The binder, an antibody Fv, covered a largely helical surface of a BetR domain protein from Negativicutes. Nonpolar side chains lay among charged and polar ones on this surface, and a short loop ran between two of its helices.

Target: MFNKHKFKASIIAAGMNMEDVANFLGLNTSTLYRKINGSSDFTRIEIKKIQDLLNLDMCKIGEIFFT

Starting design: VH: EVQLVESGGGLVQPGGSLRLSCAASGFTLSKYWMNWVRQAPGKGLEWVGEINNGLPEITTHYAESVKGRFTISRDDSKNSLYLQMNSLKTEDTAVYYCARPGYVEDGGHTHNGGLDPWGQGTTVTVSS VL: DIVMTQTPLSLSVTPGQPASISCKSSQSLYDEFLGTYLNWVLQKPGQSPQRLIYEASYRASGVPDRFSGSGSGTDFTLKISRVEAEDVGVYYCMQTRSYRTFGQGTKLEIK

Here is the predicted structure of the unmutated complex.
Amino acid sequence: MFNKHKFKASIIAAGMNMEDVANFLGLNTSTLYRKINGSSDFTRIEIKKIQDLLNLDMCKIGEIFFT
Amino acid sequence: EVQLVESGGGLVQPGGSLRLSCAASGFTLSKYWMNWVRQAPGKGLEWVGEINNGLPEITTHYAESVKGRFTISRDDSKNSLYLQMNSLKTEDTAVYYCARPGYVEDGGHTHNGGLDPWGQGTTVTVSS
Amino acid sequence: DIVMTQTPLSLSVTPGQPASISCKSSQSLYDEFLGTYLNWVLQKPGQSPQRLIYEASYRASGVPDRFSGSGSGTDFTLKISRVEAEDVGVYYCMQTRSYRTFGQGTKLEIK
């Protein structure tokens, strides 16, 4: 289950905007918003890219994506 | 306590070089994109540049006024941020601040908190 | 670059009177997920800048409730309901949507 509030916190702590995140994932911003809003899921590859982009440890990945 | 402390300022002649340091404590620098901001005497705040968290690779962005002359770097093992300033001009005279992206948690919600904290600043004077 | 235009550039206020500062951005500072990228920063005489207001309207910790921010999109306002001597300094609006850009600053003085 995706926790969008913890995802938001991680992006804000990094100091990014949504365009930065979308570009890194190879998505347009509308696609990224659909994934955040639950209309589609993040792929395993996208979750790994997010981990790298936000420098997340496995505990934080679990909190965001697998609760 | 979350804190940033700049050092390395001083007097330098035009065309010279200087390296500033920013030491972080109370938080893990490696998670944050970091910023340098400066303030010329009697003037307003001017953003100098940013450095990302190094993933997938280090990227930097600079204000046009310093592009090509200044280089931001970081050493996450020392929890430190750096600003290398080359080909200095008199208009580079300023107090230099480092600043972290801030955030605020309130009632289970996270807010974009701008820049927090700011360091105390280090003064660079470029004069003949 | 997102241009931030701040008015007025200087205010001289009798203690106890209100003050109002306007900030306009050249582009919208709103994001439906991350919120509003407008901040107010105060620099008191001889001090480093400090966060005052974030997301246009939220007061940072320790900021008195006589400070309030409002606005959305491109037009923002900082108000001080009753100016006190400790409020002197320079007020900057700052956007964080695309890199960082500051308004020119508004110097608040007591007359």

Residues are numbered sequentially along each chain, without an antibody numbering scheme. All structures and outcomes described here came from computation, not experiment.

At the outset, the heavy-chain loops lay over target Ile12 to Met16, while the first light-chain loop reached toward target Phe7, Met18 and Tyr33. Each mutant was made from, and compared with, the best design so far, called the working design.

## Mutant 1

Heavy-chain p.Asn112Leu and light-chain p.Ser98Arg replaced residues that grazed target Ile12 and Asn17, respectively. The pair was predicted to be advantageous and became the working design. Leu112 rested against target Ile12, and Arg98 formed a salt bridge with target Glu19. Either the nonpolar match or the charge pairing could have supplied the gain.

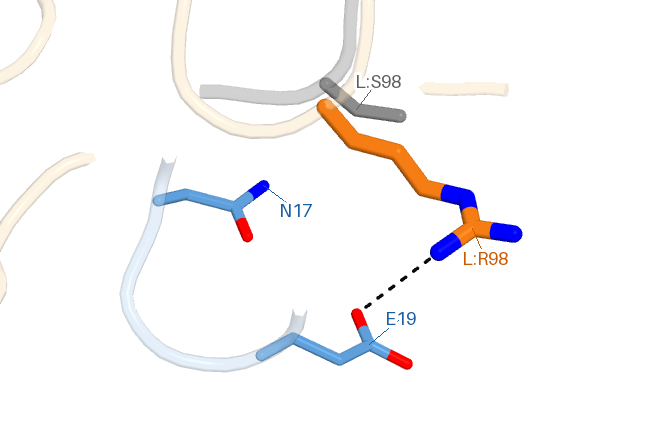
Light-chain p.Ser98Arg near target Asn17 and Glu19, with the old side chain gray, the new one orange and target residues blue. Only one of the repeated predictions is pictured each time, with dashes for its possible hydrogen bonds; a bond that most other predictions lack is treated as absent in the text.

## Mutant 2

Heavy-chain p.Trp33Tyr altered a residue that lay against target Met16 and Asp20 and shared a backbone hydrogen bond with Ala14; light-chain p.Glu32Lys altered one touching target Tyr33. The predicted effect was neutral, and neither was kept. Both new side chains preserved the packing, which may explain the tolerance, although the hydrogen bond was lost.

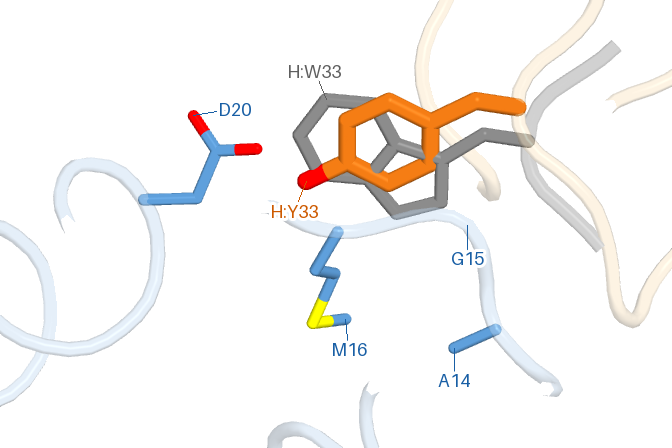
Heavy-chain p.Trp33Tyr with target Ala14, Gly15, Met16 and Asp20.

## Mutant 3

Light-chain p.Asp31Met replaced a hydrogen-bond partner of target Tyr33, and light-chain p.Phe33Val replaced a ring set among target Lys4, Phe7, Lys8, Met18, Tyr33 and Ile36. This mutant scored far below the working design. Met31 lay against target Asn17 and Met18 without the hydrogen bond, while Val33 fell short of Phe7 and Ile36. Both losses plausibly contributed, though neighbouring contacts also shifted.

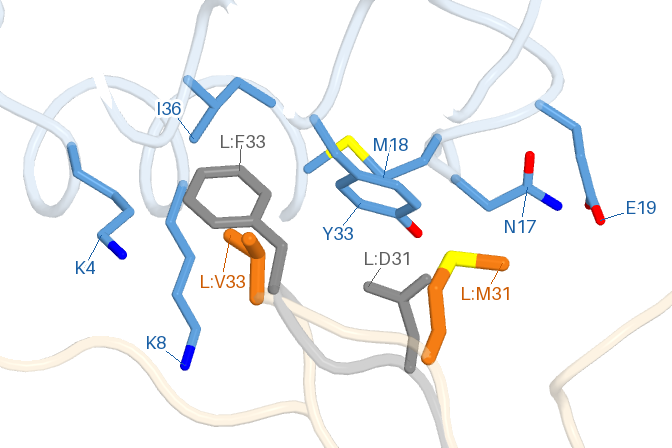
Light-chain p.Phe33Val and p.Asp31Met with target Lys4, Lys8, Asn17, Met18, Tyr33 and Ile36.

## Mutant 4

Heavy-chain p.Gly102Val added a side chain where there had been no stable target contact. It was predicted to be tolerated but was not adopted. The valine found no partner either. Light-chain Arg98 lost its salt bridge amid other small shifts, suggesting that this bridge was dispensable.

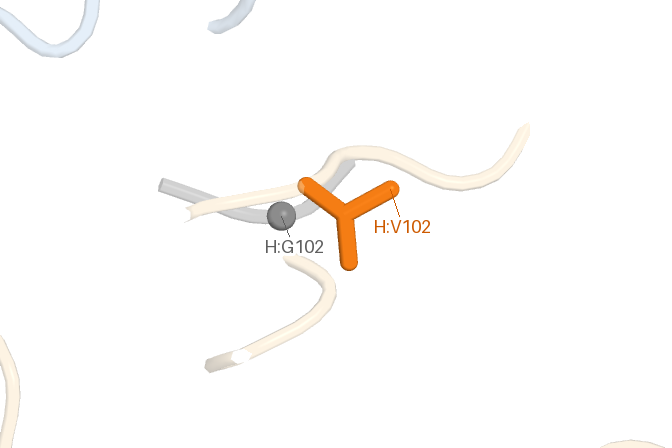
Heavy-chain p.Gly102Val, with no target residue near enough to be drawn.

## Mutant 5

Light-chain p.Asp31Tyr and p.Arg98Thr changed the residues that hydrogen-bonded to target Tyr33 and paired with target Glu19. Together they were expected to reduce affinity sharply. The complex could not be modelled reliably, so no contacts explained the result, although tyrosine may have been too bulky for the aspartate's place.

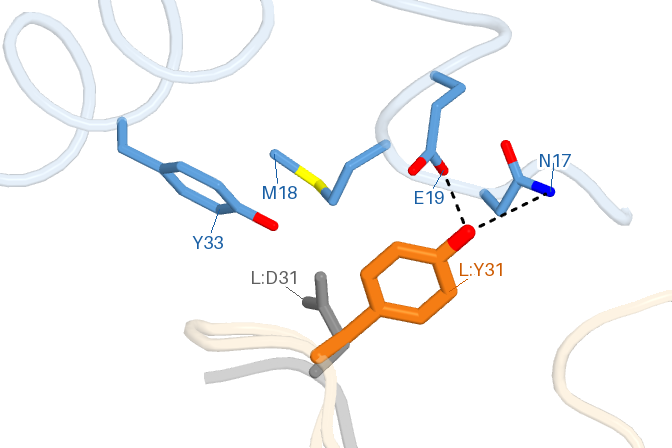
Light-chain p.Asp31Tyr with target Asn17, Met18, Glu19 and Tyr33.

## Mutant 6

Light-chain p.Asp31Tyr was next combined with heavy-chain p.Lys31Ile, at a residue that brushed target Ala13 and Ala14. The predicted effect was strongly negative, again without a dependable binding arrangement. The shared tyrosine was the simplest explanation for both results, though it was never tested alone.

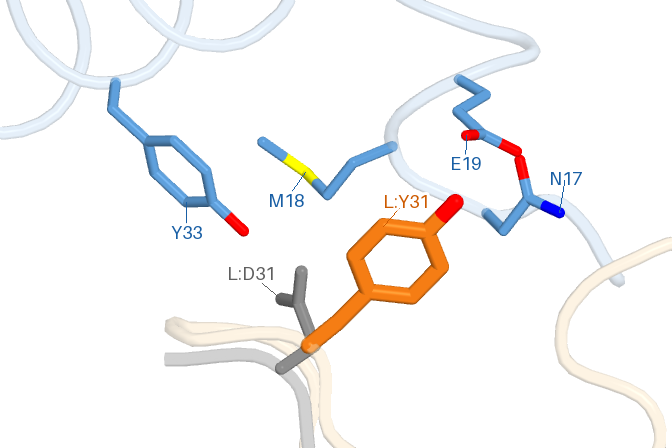
Target Asn17, Met18, Glu19 and Tyr33 around light-chain p.Asp31Tyr.

## Mutant 7

Light-chain p.Arg98Lys exchanged the partner of target Glu19 for another positive residue. The mutant scored about level with the working design, and arginine stayed. Lysine only skimmed target Asn17 and formed no salt bridge, further evidence that this pairing contributed little.

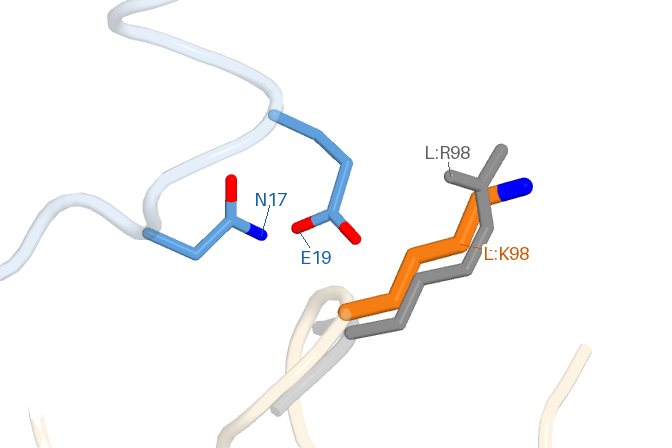
Light-chain p.Arg98Lys with target Asn17 and Glu19.

## Mutant 8

Light-chain p.Phe33Leu changed the ring lying between target Phe7, Met18 and their neighbours, and light-chain p.Arg97Tyr changed a residue whose backbone bonded to target Asn17. Affinity was expected to stay much the same, and neither was retained. Leu33 held on to target Lys4, Phe7, Lys8 and Met18 but gave up Tyr33 and Ile36, so a sizeable aliphatic group apparently sufficed. Tyr97 kept the backbone bond, which needed no particular side chain.

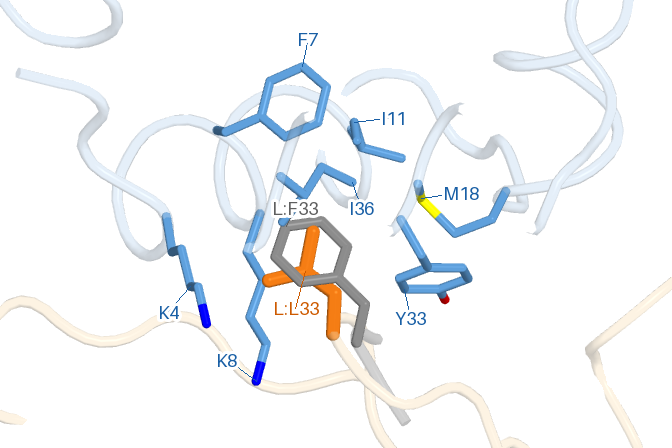
Light-chain p.Phe33Leu with target Lys4, Phe7, Lys8, Ile11, Met18, Tyr33 and Ile36.

## Mutant 9

Heavy-chain p.His109Glu placed an acid at a position with no lasting target contact. It was expected to enhance affinity and was carried forward. Glu109 formed a salt bridge with target Lys8, so the gain probably came from bringing negative charge near a positive part of the surface.

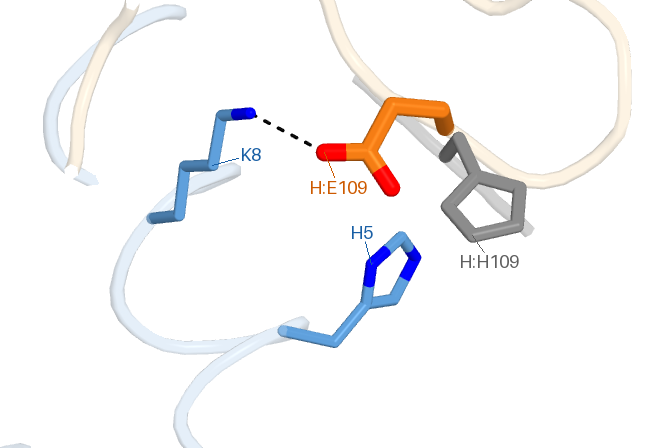
Heavy-chain p.His109Glu with target His5 and Lys8.

## Mutant 10

Light-chain p.Glu32Val and p.Tyr37His replaced residues resting on target Tyr33 and Asn17, respectively. The combination was predicted to be damaging. Val32 still met target Tyr33, whereas His37 no longer held any target contact, making the histidine the likelier cause.

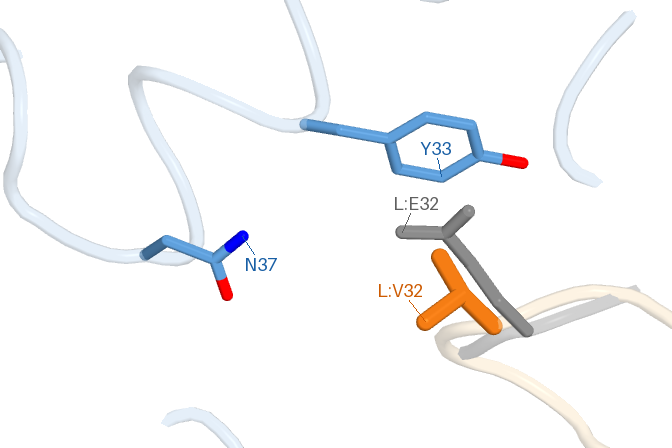
Light-chain p.Glu32Val with target Tyr33 and Asn37.

## Mutant 11

Heavy-chain p.Pro101Leu altered a contact with target Gly15, and heavy-chain p.Asp106Glu lengthened a residue with no consistent target partner. This mutant scored above the working design and replaced it. Leu101 only grazed Gly15 and Glu106 remained free, so their own contacts did not explain the gain.

Elsewhere, heavy-chain Asn53 bonded to the backbone of target Ala14, heavy-chain Pro56 met target Leu53, and light-chain Arg97 paired with target Glu19, while heavy-chain Glu109 lost its salt bridge. The loops may have settled into a better overall fit.

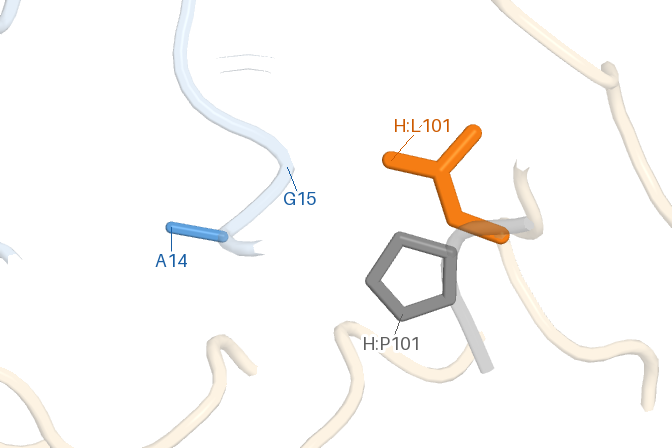
Heavy-chain p.Pro101Leu with target Ala14 and Gly15.

## Mutant 12

Heavy-chain p.Trp33Ser removed a ring that now covered target Gly15 and hydrogen-bonded to the backbone of Ala14. Its predicted effect was negative. Serine scarcely reached Ala14, and light-chain Arg97 lost its salt bridge. Given the earlier tolerance of tyrosine, a broad aromatic side chain seemed to suit this site.

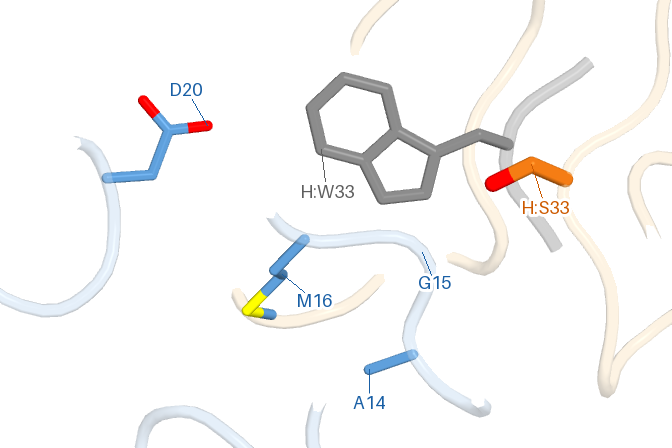
Heavy-chain p.Trp33Ser with target Ala14, Gly15, Met16 and Asp20.

## Mutant 13

Heavy-chain p.Leu112Ile moved the branch point of a side chain lying on target Ile12. The change was predicted to be tolerated, and leucine remained. Isoleucine made the same contact, suggesting that nonpolar character counted for more than exact shape.

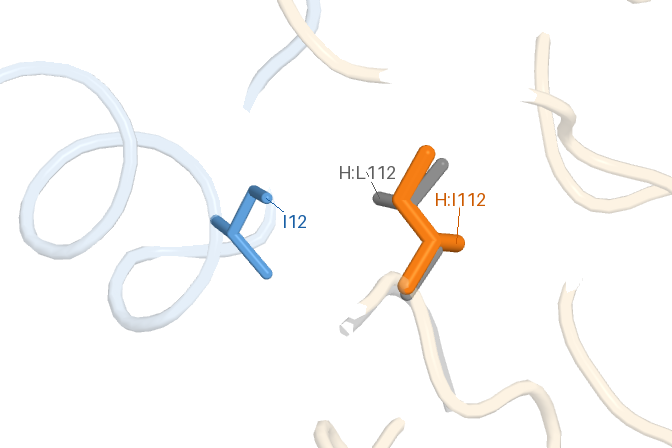
Heavy-chain p.Leu112Ile with target Ile12.

## Mutant 14

Light-chain p.Tyr37Val shortened a residue in slight contact with target Met16 and Asn17. It was predicted to be severely damaging. Valine made no stable target contact. Although some contacts appeared elsewhere, heavy-chain Asn53 and light-chain Asp31 lost their hydrogen bonds to target Ala14 and Tyr33, and heavy-chain Tyr103 left target Ile12. The replaced tyrosine may therefore have braced loops of both chains.

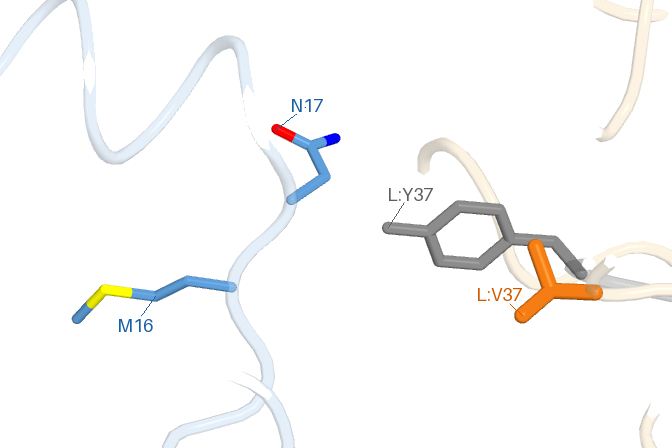
Light-chain p.Tyr37Val with target Met16 and Asn17.

## Mutant 15

Heavy-chain p.Leu55Trp enlarged a residue touching target Asn55, and light-chain p.Leu34Trp enlarged one surrounded by target Lys8, Ile11, Ile12, Asn17 and Met18. The mutant scored far below the working design and could not be placed on the target with confidence. Crowding at the more enclosed light-chain site was a plausible but unisolated cause.

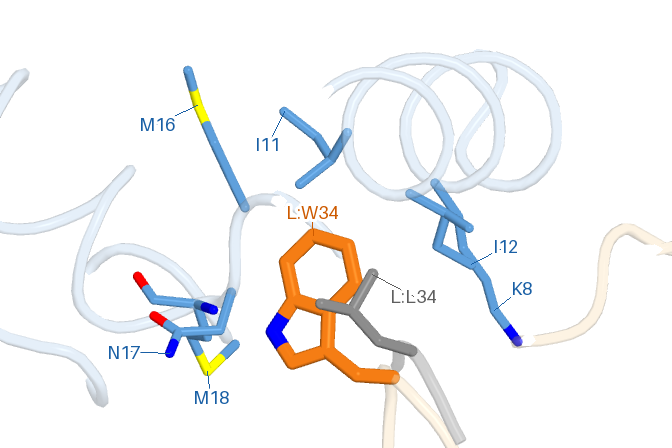
Light-chain p.Leu34Trp with target Lys8, Ile11, Ile12, Met16, Asn17 and Met18.

## Mutant 16

Heavy-chain p.Asn53Val replaced a hydrogen-bond partner of target Ala14, and light-chain p.Glu32Val again changed a neighbour of target Tyr33. The predicted effect was negligible, and neither was adopted. Val53 only brushed Ala14, and Val32 kept its packing. Heavy-chain Glu109 engaged target His5 and Lys8, perhaps offsetting the lost bond. The result also pointed toward light-chain His37 as the liability in mutant 10.

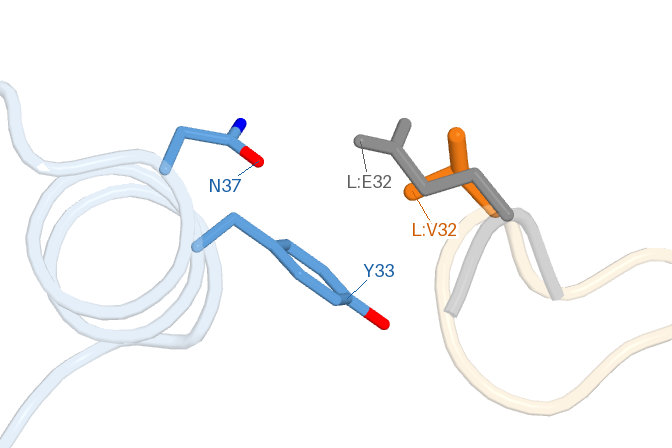
Target Tyr33 and Asn37 beside light-chain p.Glu32Val.

## Mutant 17

Heavy-chain p.Leu101Ser changed a residue at the edge of target Gly15, and light-chain p.Phe33His changed the ring nestled against target Phe7, Met18 and Ile36. The pair was expected to reduce affinity greatly, and no reliable complex emerged. The more polar histidine probably suited this nonpolar patch poorly, though the serine could also have unsettled its loop.

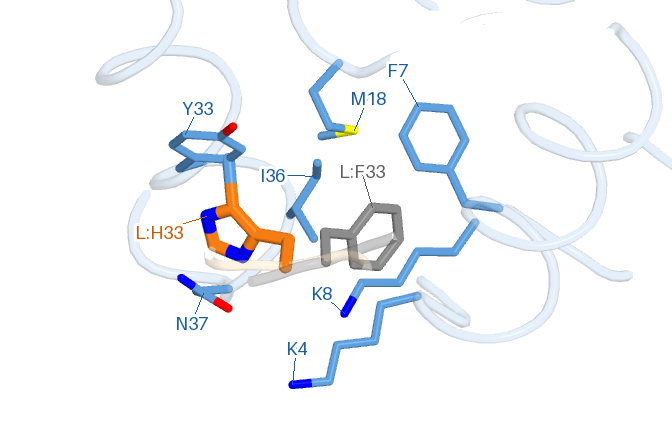
Light-chain p.Phe33His with target Lys4, Phe7, Lys8, Met18, Tyr33, Ile36 and Asn37.

## The final design

Mutant 11 was the best overall and scored far above the starting design, with a confidently predicted interface. It carried heavy-chain p.Pro101Leu, p.Asp106Glu, p.His109Glu and p.Asn112Leu, together with light-chain p.Ser98Arg.

Final design: VH: EVQLVESGGGLVQPGGSLRLSCAASGFTLSKYWMNWVRQAPGKGLEWVGEINNGLPEITTHYAESVKGRFTISRDDSKNSLYLQMNSLKTEDTAVYYCARLGYVEEGGETHLGGLDPWGQGTTVTVSS VL: DIVMTQTPLSLSVTPGQPASISCKSSQSLYDEFLGTYLNWVLQKPGQSPQRLIYEASYRASGVPDRFSGSGSGTDFTLKISRVEAEDVGVYYCMQTRRYRTFGQGTKLEIK

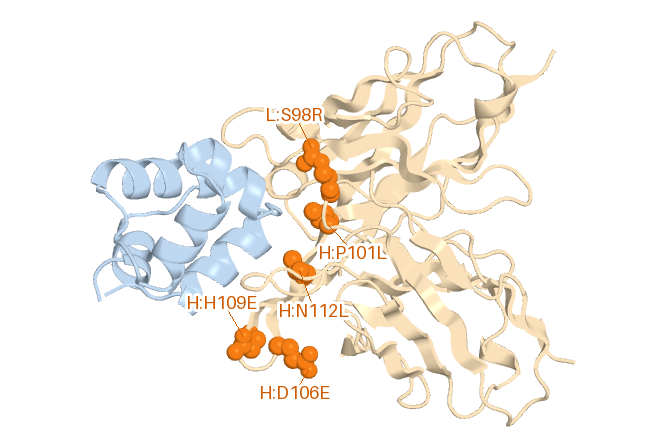
The whole final complex, with the target pale blue, the binder pale orange and side chains that differ from the start as orange spheres.

The predictions favored a nonpolar core, with light-chain Phe33 and Leu34 against target Phe7, Ile11 and Met18, and leucine or isoleucine at heavy-chain position 112 joining Tyr103 and Thr110 on target Ile12. Around it they favored an aromatic residue at heavy-chain position 33, light-chain Asp31 bonded to target Tyr33, and glutamate at heavy-chain position 109 near target Lys8. Light-chain Tyr37 was preferred despite its slight contact, whereas light-chain positions 32 and 97 accepted varied side chains, and individual salt bridges appeared dispensable.

The clearest changes to avoid were shrinking heavy-chain Trp33 or light-chain Tyr37. On the less certain evidence of paired mutations, the predictions also disfavored bulky replacements for light-chain Asp31 or Leu34, and a small or polar residue in place of light-chain Phe33.